# Reading an antibody interface on a cupredoxin-like target

The starting design was an antibody Fv modelled against an EfeO-type cupredoxin-like domain-containing protein from Methylocystis echinoides, possibly just one domain of it. All structures and binding outcomes here came from computation, not experiment.

Target sequence: MCDPAAASTTVVIEKFAFSPAEISAPVGARILFLNRDQAPHAVVGENVNGEVFHSQEHIEEDGTYSVELTTPGEIEFHCGVHSAMKGRITVSK

Starting heavy and light chains: VH: QVQLQQSGAELVRPGTSVKMSCKAAGYTVEDLFLGWIKQRPGHGLEWIGDILLASGVANYNEKFKVKATLTADTSSVTAYMQLSSLTSEDSAIYYCTREEPYDKYYWGQGTLVTVSA VL: DIVMTQSPSSLAMSVGQKVTLSCKSSQSLYSSFHKGNKLAWYQQKPGQSPKMLVYFASKRFSGVPDRFIGSGSGTDFTLTISSVQAEDLADYFCQQDMRGRLTFGAGTKLELK

Here is the predicted structure of the unmutated complex.
């Protein structure tokens, strides 16, 4: 039987895009960003009150960044290097 | 130096659609993000959205999500924007932009759209 | 949306005078990730497209003359033209890029006396 509190979602960074770009997950879930591009990328997440998380400066090829979702609501994220790379997380209670 | 080449001015009637283009020949397509910006006198500059040319993945300003449709043709290295259900409020200059890493932007020459009854 | 407020709306200056333009944002433009403020300044001459002058609040874009000086942090930013030249007659816009979703100030029109 799966433990819902251990659930995680992987976002693959490839071809200058996040996949999936739209995520729904509950508070306590973990998001794992995995870079499959040769180019380095980054992730910066923001809600209405400002920045709520950011990765290391460069997520290198095959590198990762993970974050736990602690606050319900909408988080918009983008690549800190290529700001047009965008995604969104809807965090449910 | 290659520049963004936008299509020519459009004179159109209310209730119709218009489609404009932005050609970025000479750039590699894999990291080519093209954006669109509206400029009306008295209303300043408004970001409409952007598109990754290689994939056709687009992001929209919610204000324009119904009005504008962004598409791309990878083989011709061209992005397109279609504006639907035109009104006089859509009369503006529309700029295409190219993003470089860390918030640098280059602009095309603009496409003037005039919506006249 | 982050609201960008510019002042003054217009001003007239003589060649050689120092000009200071103000831009204020409705929230901080500081990014801890970038360790800098995500604010740009643009120049738009009549009949032309906007051209970037400054990015990250204070970094001059390639080819921009030294007389254009960006400064400020947080919510308050300025563009200074240390000695106005005739070719500087233009509209000047500030722009934020905190989330890759751009908003712009309404602009300042610089006119020659």
């Amino acid at each position: 039987m799966c433990d819902p509190a251990a659930a995680s979602t992987t976002v693959v960074i490839e071809k200058f895009a996040f996949s999936p770009a739209e995520i729904s997950a509950p508070v306590g879930a973990r998001i794992l960003f995995l870079n499959r591009d040769q180019a380095p990328h980054a992730v910066v997440g923001e809600n209405v009150n400002g920045e709520v998380f950011h990765s290391q400066e460069h997520i290198e090829e095959d590198g990762t960044y993970s974050v736990e979702l602690t606050t319900p609501g909408e988080i918009e994220f983008h690549c800190g290097v290529h700001s047009a790379m965008k995604g969104r997380i809807t965090v449910s209670k | 130096q290659v520049q963004l080449q936008q299509s020519g001015a459009e004179l159109v009637r209310p209730g119709t659609s218009v489609k404009m283009s932005c050609k970025a020949a000479g750039y590699t397509v894999e990291d080519l993000f093209l954006g669109w910006i509206k400029q009306r006198p008295g209303h300043g500059l408004e970001w409409i959205g952007d598109i990754l040319l290689a994939s056709g993945v687009a992001n929209y300003n919610e204000k324009f999500k119904v009005k504008a449709t962004l598409t791309a043709d990878t083989s011709s290295v061209t992005a397109y924007m279609q504006l639907s259900s035109l009104t006089s409020e859509d009369s503006a200059i529309y700029y295409c932009t190219r993003e470089e890493p860390y918030d640098k932007y280059y602009w095309g020459q603009g496409t003037l759209v005039t919506v006249s009854a | 949306d982050i609201v960008m407020t510019q002042s003054p709306s217009s001003l007239a200056m003589s060649v050689g005078q120092k000009v200071t333009l103000s831009c204020k944002s409705s929230q901080s433009l500081y990014s801890s990730f970038h360790k800098g403020n995500k604010l740009a300044w643009y120049q738009q001459k009549p009949g032309q497209s906007p051209k970037m002058l400054v990015y990250f609040a204070s970094k001059r874009f390639s080819g921009v003359p030294d007389r254009f000086i960006g400064s400020g942090s947080g919510t308050d930013f300025t563009l200074t033209i240390s000695s106005v030249q005739a070719e500087d007659l233009a509209d000047y816009f500030c722009q934020q890029d905190m989330r890759g979703r751009l908003t712009f100030g309404a602009g300042t029109k610089l006119e020659l006396k």

Numbering runs sequentially along each chain. Binder residues are labelled heavy or light; all others belong to the target.

Heavy CDR-H1 and CDR-H2 rested on Phe16, while CDR-H3 met the loop carrying Val81 and Ser83. Light CDR-L1 lay against Val44, His54 and Gly80, and CDR-L3 paired with Glu46 and Glu76. Both chains reached Lys86. Each round modified the best design so far, called the parent.

## 1. Heavy Asn59Tyr

Heavy Asn59, in CDR-H2, hydrogen-bonded to the Ala84 backbone and packed against Lys86. Tyrosine was predicted to be tolerated, without displacing the parent. It still leaned on Lys86 and bonded to that residue's backbone instead, while light Arg101 also gained contact with Lys86. The exchange was apparently even.

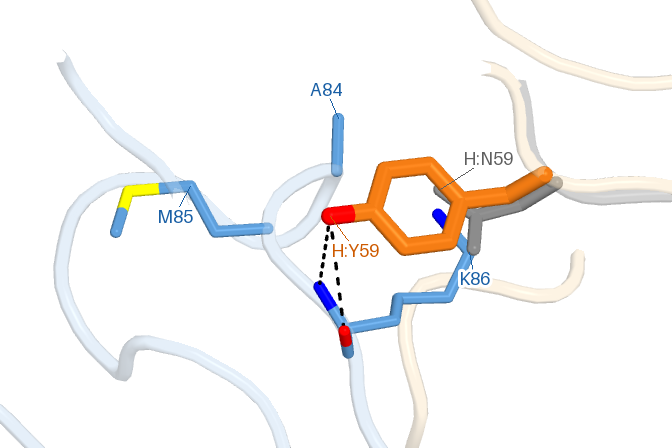
Heavy Asn59Tyr beside Ala84, Met85 and Lys86, with the old side chain gray, the new one orange and target residues blue. The close-ups each come from a single predicted structure, whose polar contacts are dashed; the discussion ignores those that don't recur across predictions.

## 2. Heavy Val57Arg and light Ser32Lys

Heavy Val57, in CDR-H2, had no stable target contact; light Ser32, in CDR-L1, hydrogen-bonded to Glu51. The modelled interface improved, and both substitutions entered the parent.

Heavy Arg57 reached the Phe18 backbone. Light Lys32 packed against Glu51, and its backbone and that of light Phe33 bonded to the glutamate, although heavy Glu30 left Phe16. Longer, positive side chains may have suited this acidic target, but neither could be credited individually.

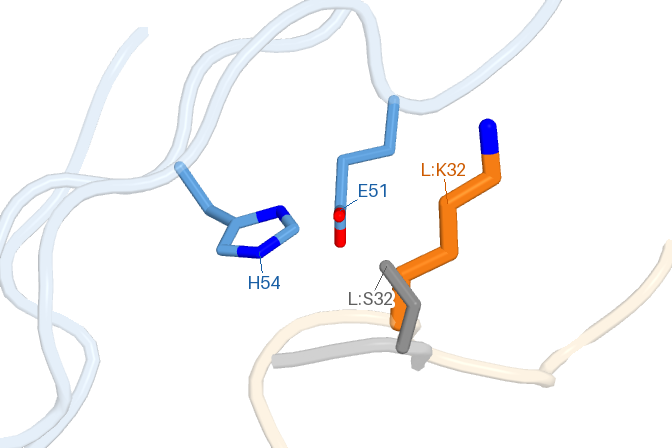
Light Ser32Lys with Glu51 and His54.

## 3. Heavy Asp103Trp

Heavy Asp103, in CDR-H3, only grazed Ser83. With tryptophan, the predicted effect was negative, and the parent stayed. The large ring merely brushed Gly80 and Ser83, while heavy Pro101 lost Val81 and light Ser31 lost a hydrogen bond to Glu51. The bulk probably disturbed its neighbours without finding a pocket.

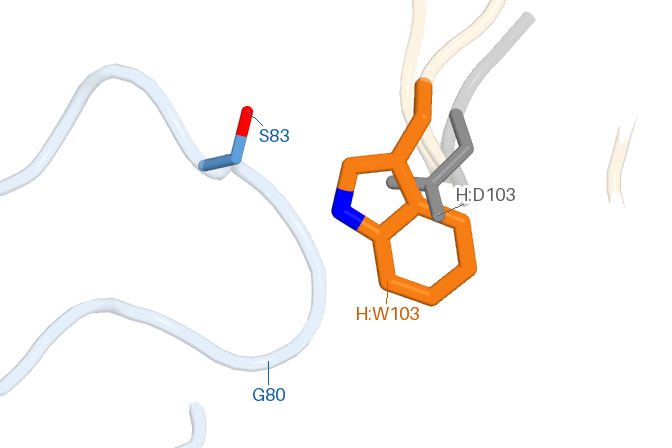
Heavy Asp103Trp near Gly80 and Ser83.

## 4. Heavy Leu52Gln

Heavy Leu52, in CDR-H2, packed against Phe16. The modelled interaction got weaker with glutamine, which was dropped. It bonded to the Lys15 and Phe16 backbones but gave up the packing, and heavy Tyr105 lost its bond to Ser83. Exposed hydrogen bonds compete with water, so they may have been poor compensation.

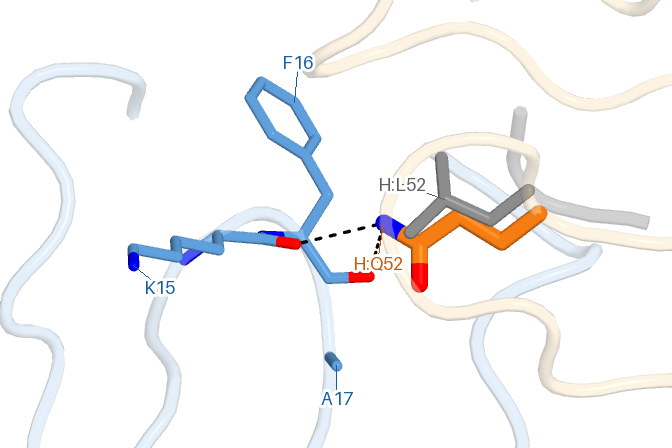
Heavy Leu52Gln beside Lys15, Phe16 and Ala17.

## 5. Heavy Asp50Asn and light Ser31Asp

Heavy Asp50, in CDR-H2, formed a salt bridge with Lys86, and light Ser31, in CDR-L1, hydrogen-bonded to Glu51. The pair was predicted to be severely damaging and was discarded.

No reliable pose emerged, so new contacts could not be read. Neutralizing the partner of Lys86 and placing an acid near Glu51 were both plausible causes.

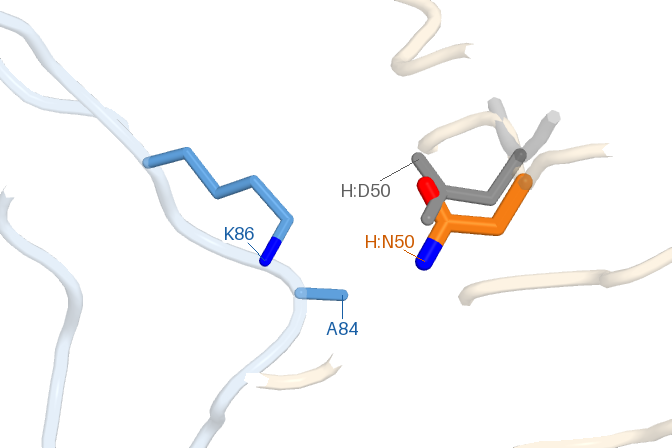
Heavy Asp50Asn with Ala84 and Lys86.

## 6. Light Asp97Asn

Light Asp97, in CDR-L3, hydrogen-bonded to Ser83. Asparagine was expected to enhance affinity and joined the parent. It made the same bond, so the contacts did not explain the gain. Possibly a neutral amide was easier to bury near heavy Glu99, which also bound Ser83.

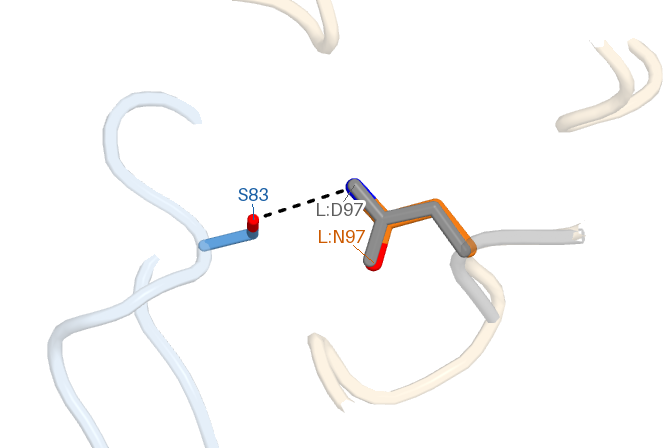
Light Asp97Asn next to Ser83.

## 7. Heavy Asn59Tyr

This substitution returned in the updated parent, where heavy Asn59 still touched the Ala84 backbone and Lys86. Again the predicted effect was neutral, and asparagine stayed. This time tyrosine only packed against Lys86, suggesting that a hydrogen bond here was dispensable.

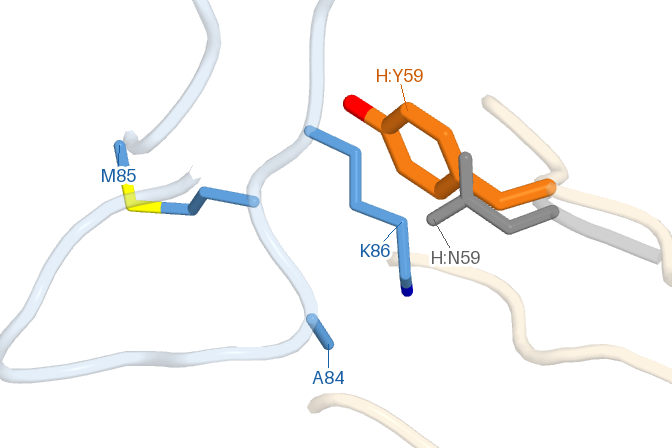
Heavy Asn59Tyr alongside Ala84, Met85 and Lys86.

## 8. Heavy Asp50Arg and Pro101Tyr, light Asn97Leu and Gly100Asn

In the parent, heavy Asp50 paired with Lys86 and heavy Pro101 rested on Val81. In CDR-L3, light Asn97 bonded to Ser83, and the light Gly100 backbone to Lys86. The modelled interface deteriorated sharply, and none of the substitutions was kept.

Heavy Arg50 touched Ala84 but brought positive charge close to Lys86. Light Leu97 lost target contact, heavy Glu99 lost its bonds to Ser83, and heavy Asn59 its bond to Ala84. Heavy Tyr101 retained Val81, light Asn100 contacted Glu76, Lys86 and Gly87, and heavy Asp103 bonded to Ser83. Repulsion and a disrupted Ser83 network probably outweighed these contacts, though no single cause was isolated.

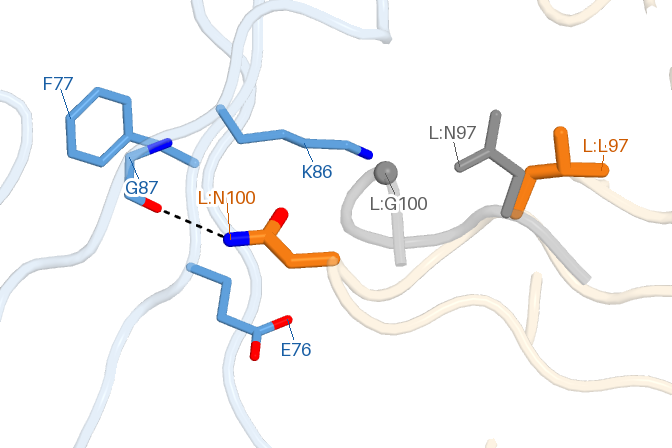
Light Gly100Asn and Asn97Leu with Glu76, Phe77, Lys86 and Gly87, the old binder overlaid on the new pose.

## 9. Heavy Phe33Tyr

Heavy Phe33, in CDR-H1, packed against Phe16, Ala84 and Met85. Adding a hydroxyl was predicted to be tolerated, leaving the parent unchanged. Tyrosine retained Ala84 and Met85 and bonded to the Phe16 backbone, but neither it nor heavy Leu52 now packed against Phe16. Gain and loss seemingly cancelled here.

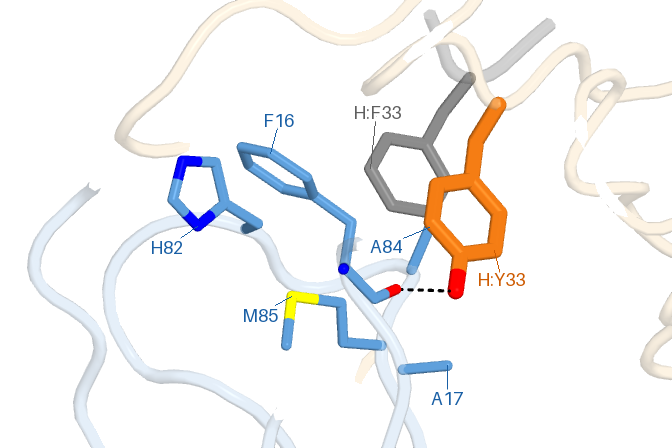
Heavy Phe33Tyr among Phe16, Ala17, His82, Ala84 and Met85.

## 10. Light Arg101Tyr

Light Arg101, in CDR-L3, formed a salt bridge with Glu76. With tyrosine the modelled interaction held steady, and arginine remained. The ring lay against Lys86 instead, suggesting that packing could stand in for this charge pair.

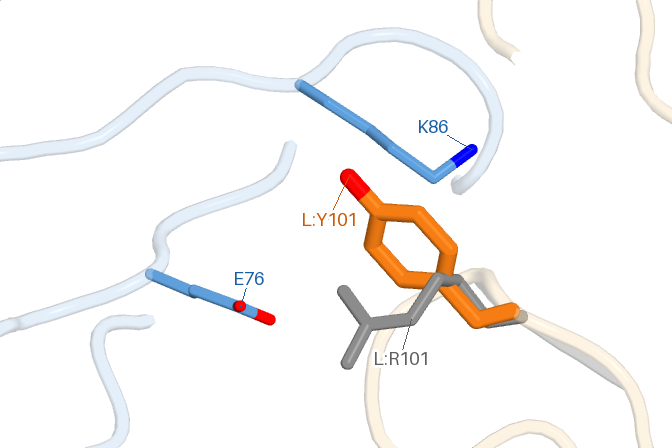
Light Arg101Tyr with Glu76 and Lys86.

## 11. Light Ser31Arg

In this parent, light Ser31 made only a glancing contact with Glu51. Arginine was expected to leave affinity about the same and was not adopted. It nevertheless packed against Val44 and formed salt bridges with Glu46 and Glu51. The cost of dehydrating and immobilizing a flexible, charged side chain may have offset them.

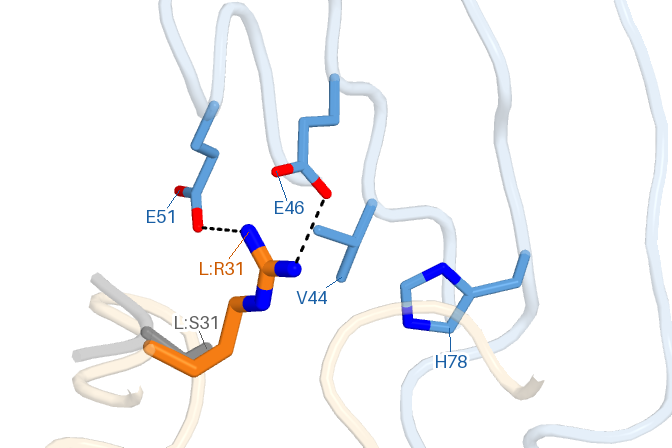
Light Ser31Arg near Val44, Glu46, Glu51 and His78.

## 12. Heavy Tyr102Arg

Heavy Tyr102, in CDR-H3, hydrogen-bonded to His58, packed against Val81 and shared a backbone-to-backbone bond with it. Arginine was predicted to be damaging, so tyrosine stayed. Only the backbone bond survived, and heavy Pro101 also left Val81. The ring probably both covered the valine and positioned its hydroxyl for His58.

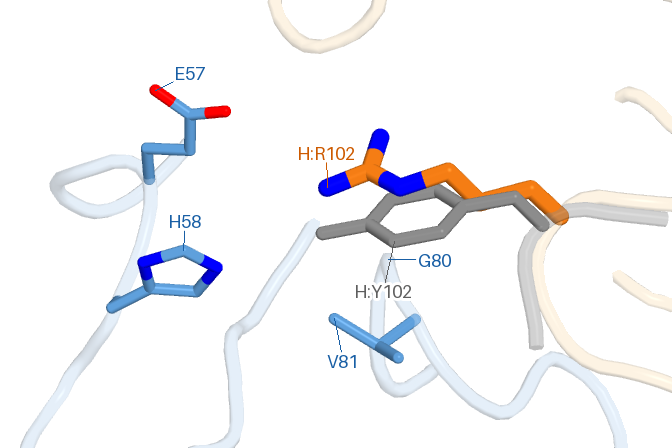
Heavy Tyr102Arg with Glu57, His58, Gly80 and Val81.

## 13. Heavy Asp31Gly and Leu52Arg

Heavy Asp31, in CDR-H1, and heavy Leu52 both rested on Phe16. The predicted effect was negative, and the pair was set aside.

Heavy Gly31 scarcely reached Phe16, and heavy Arg52 bonded to the Lys15 backbone instead. Heavy Phe33 also lost Phe16, and heavy Arg57 its bond to Phe18. Uncovering Phe16 was a likely cost, to which either substitution could have contributed.

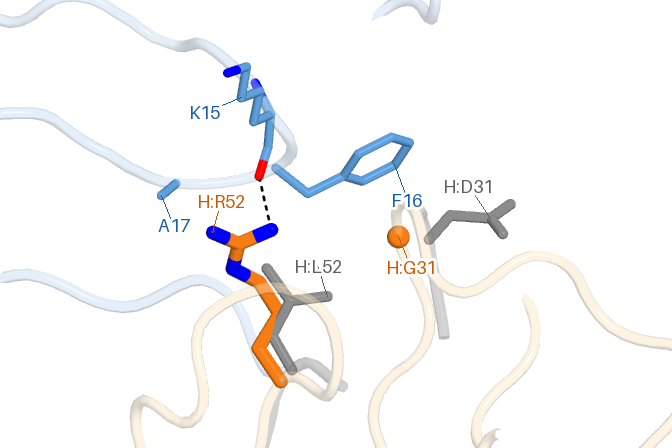
Heavy Leu52Arg and Asp31Gly around Lys15, Phe16 and Ala17.

## 14. Heavy Leu52Thr and Gly56Asp, light Gly36Ser and Met98Lys

Heavy Leu52 packed against Phe16, whereas heavy Gly56 (CDR-H2) and light Gly36 (CDR-L1) had no lasting target contact. Light Met98, in CDR-L3, skimmed Glu46 and His78. The combination was predicted to be advantageous and became the parent.

Heavy Thr52 preserved the Phe16 packing that glutamine and arginine had lost, and light Lys98 formed a salt bridge with Glu46. Heavy Asp56 and light Ser36 still made no stable contact. Elsewhere, heavy Phe33 gained packing on His82, heavy Trp47 on Lys86 and heavy Asp50 on Ala84. Closer seating and the new charge pair may have helped, but their contributions were not separated.

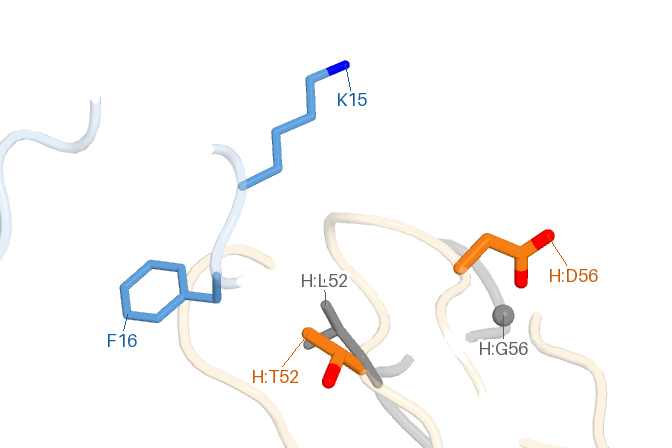
Heavy Leu52Thr and Gly56Asp near Lys15 and Phe16.

## 15. Heavy Ser55Thr

Heavy Ser55, in CDR-H2, packed against Lys15 and bonded to its backbone. Threonine was expected to reduce affinity and was not retained. It kept the packing but lost the bond, while heavy Ala54 left Lys15, heavy Thr52 left Phe16 and heavy Trp47 left Lys86. The extra methyl group probably shifted a closely fitted loop.

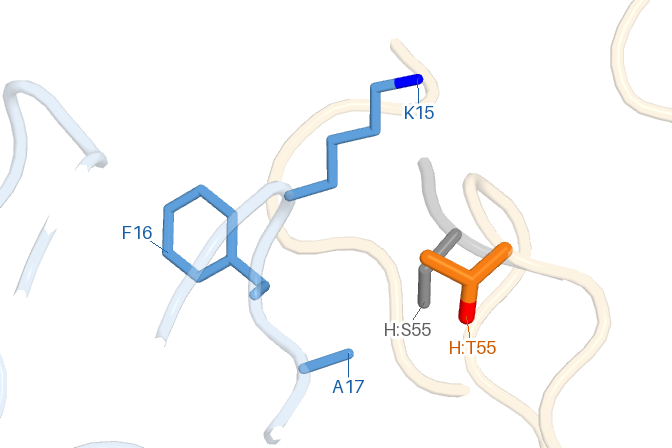
Heavy Ser55Thr beside Lys15, Phe16 and Ala17.

## What the predictions favored

The best design came from round 14, with a confidently modelled interface predicted to be far better than the starting one. It carried heavy Leu52Thr, Gly56Asp and Val57Arg, and light Ser32Lys, Gly36Ser, Asp97Asn and Met98Lys.

Final heavy and light chains: VH: QVQLQQSGAELVRPGTSVKMSCKAAGYTVEDLFLGWIKQRPGHGLEWIGDITLASDRANYNEKFKVKATLTADTSSVTAYMQLSSLTSEDSAIYYCTREEPYDKYYWGQGTLVTVSA VL: DIVMTQSPSSLAMSVGQKVTLSCKSSQSLYSKFHKSNKLAWYQQKPGQSPKMLVYFASKRFSGVPDRFIGSGSGTDFTLTISSVQAEDLADYFCQQNKRGRLTFGAGTKLELK

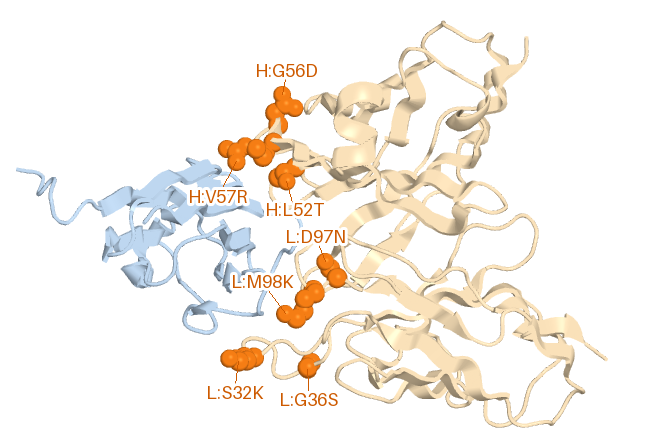
The final complex, with the target pale blue, the binder pale orange and side chains differing from the start as orange spheres.

Around Phe16, the predictions favored packing from an aromatic ring at heavy 33 and leucine or threonine at heavy 52, with a small serine at heavy 55 beside Lys15. At Val81 and His58, they favored tyrosine at heavy 102. Ser83 suited a polar network of heavy Glu99, heavy Tyr105 and a neutral amide at light 97. Light Phe33 covered the patch around Val44 and His54, though it was never varied.

The preferred designs kept an acid at heavy 50 facing Lys86 and carried basic residues at heavy 57 and light 32 and 98, although this evidence came from combined substitutions. Extra salt bridges alone did not guarantee a predicted gain, and heavy 59 and light 101 both tolerated tyrosine. The predictions argued against long polar side chains at heavy 52, added bulk at heavy 55 or 103, and combinations that removed the partner of Lys86 while putting like charges together.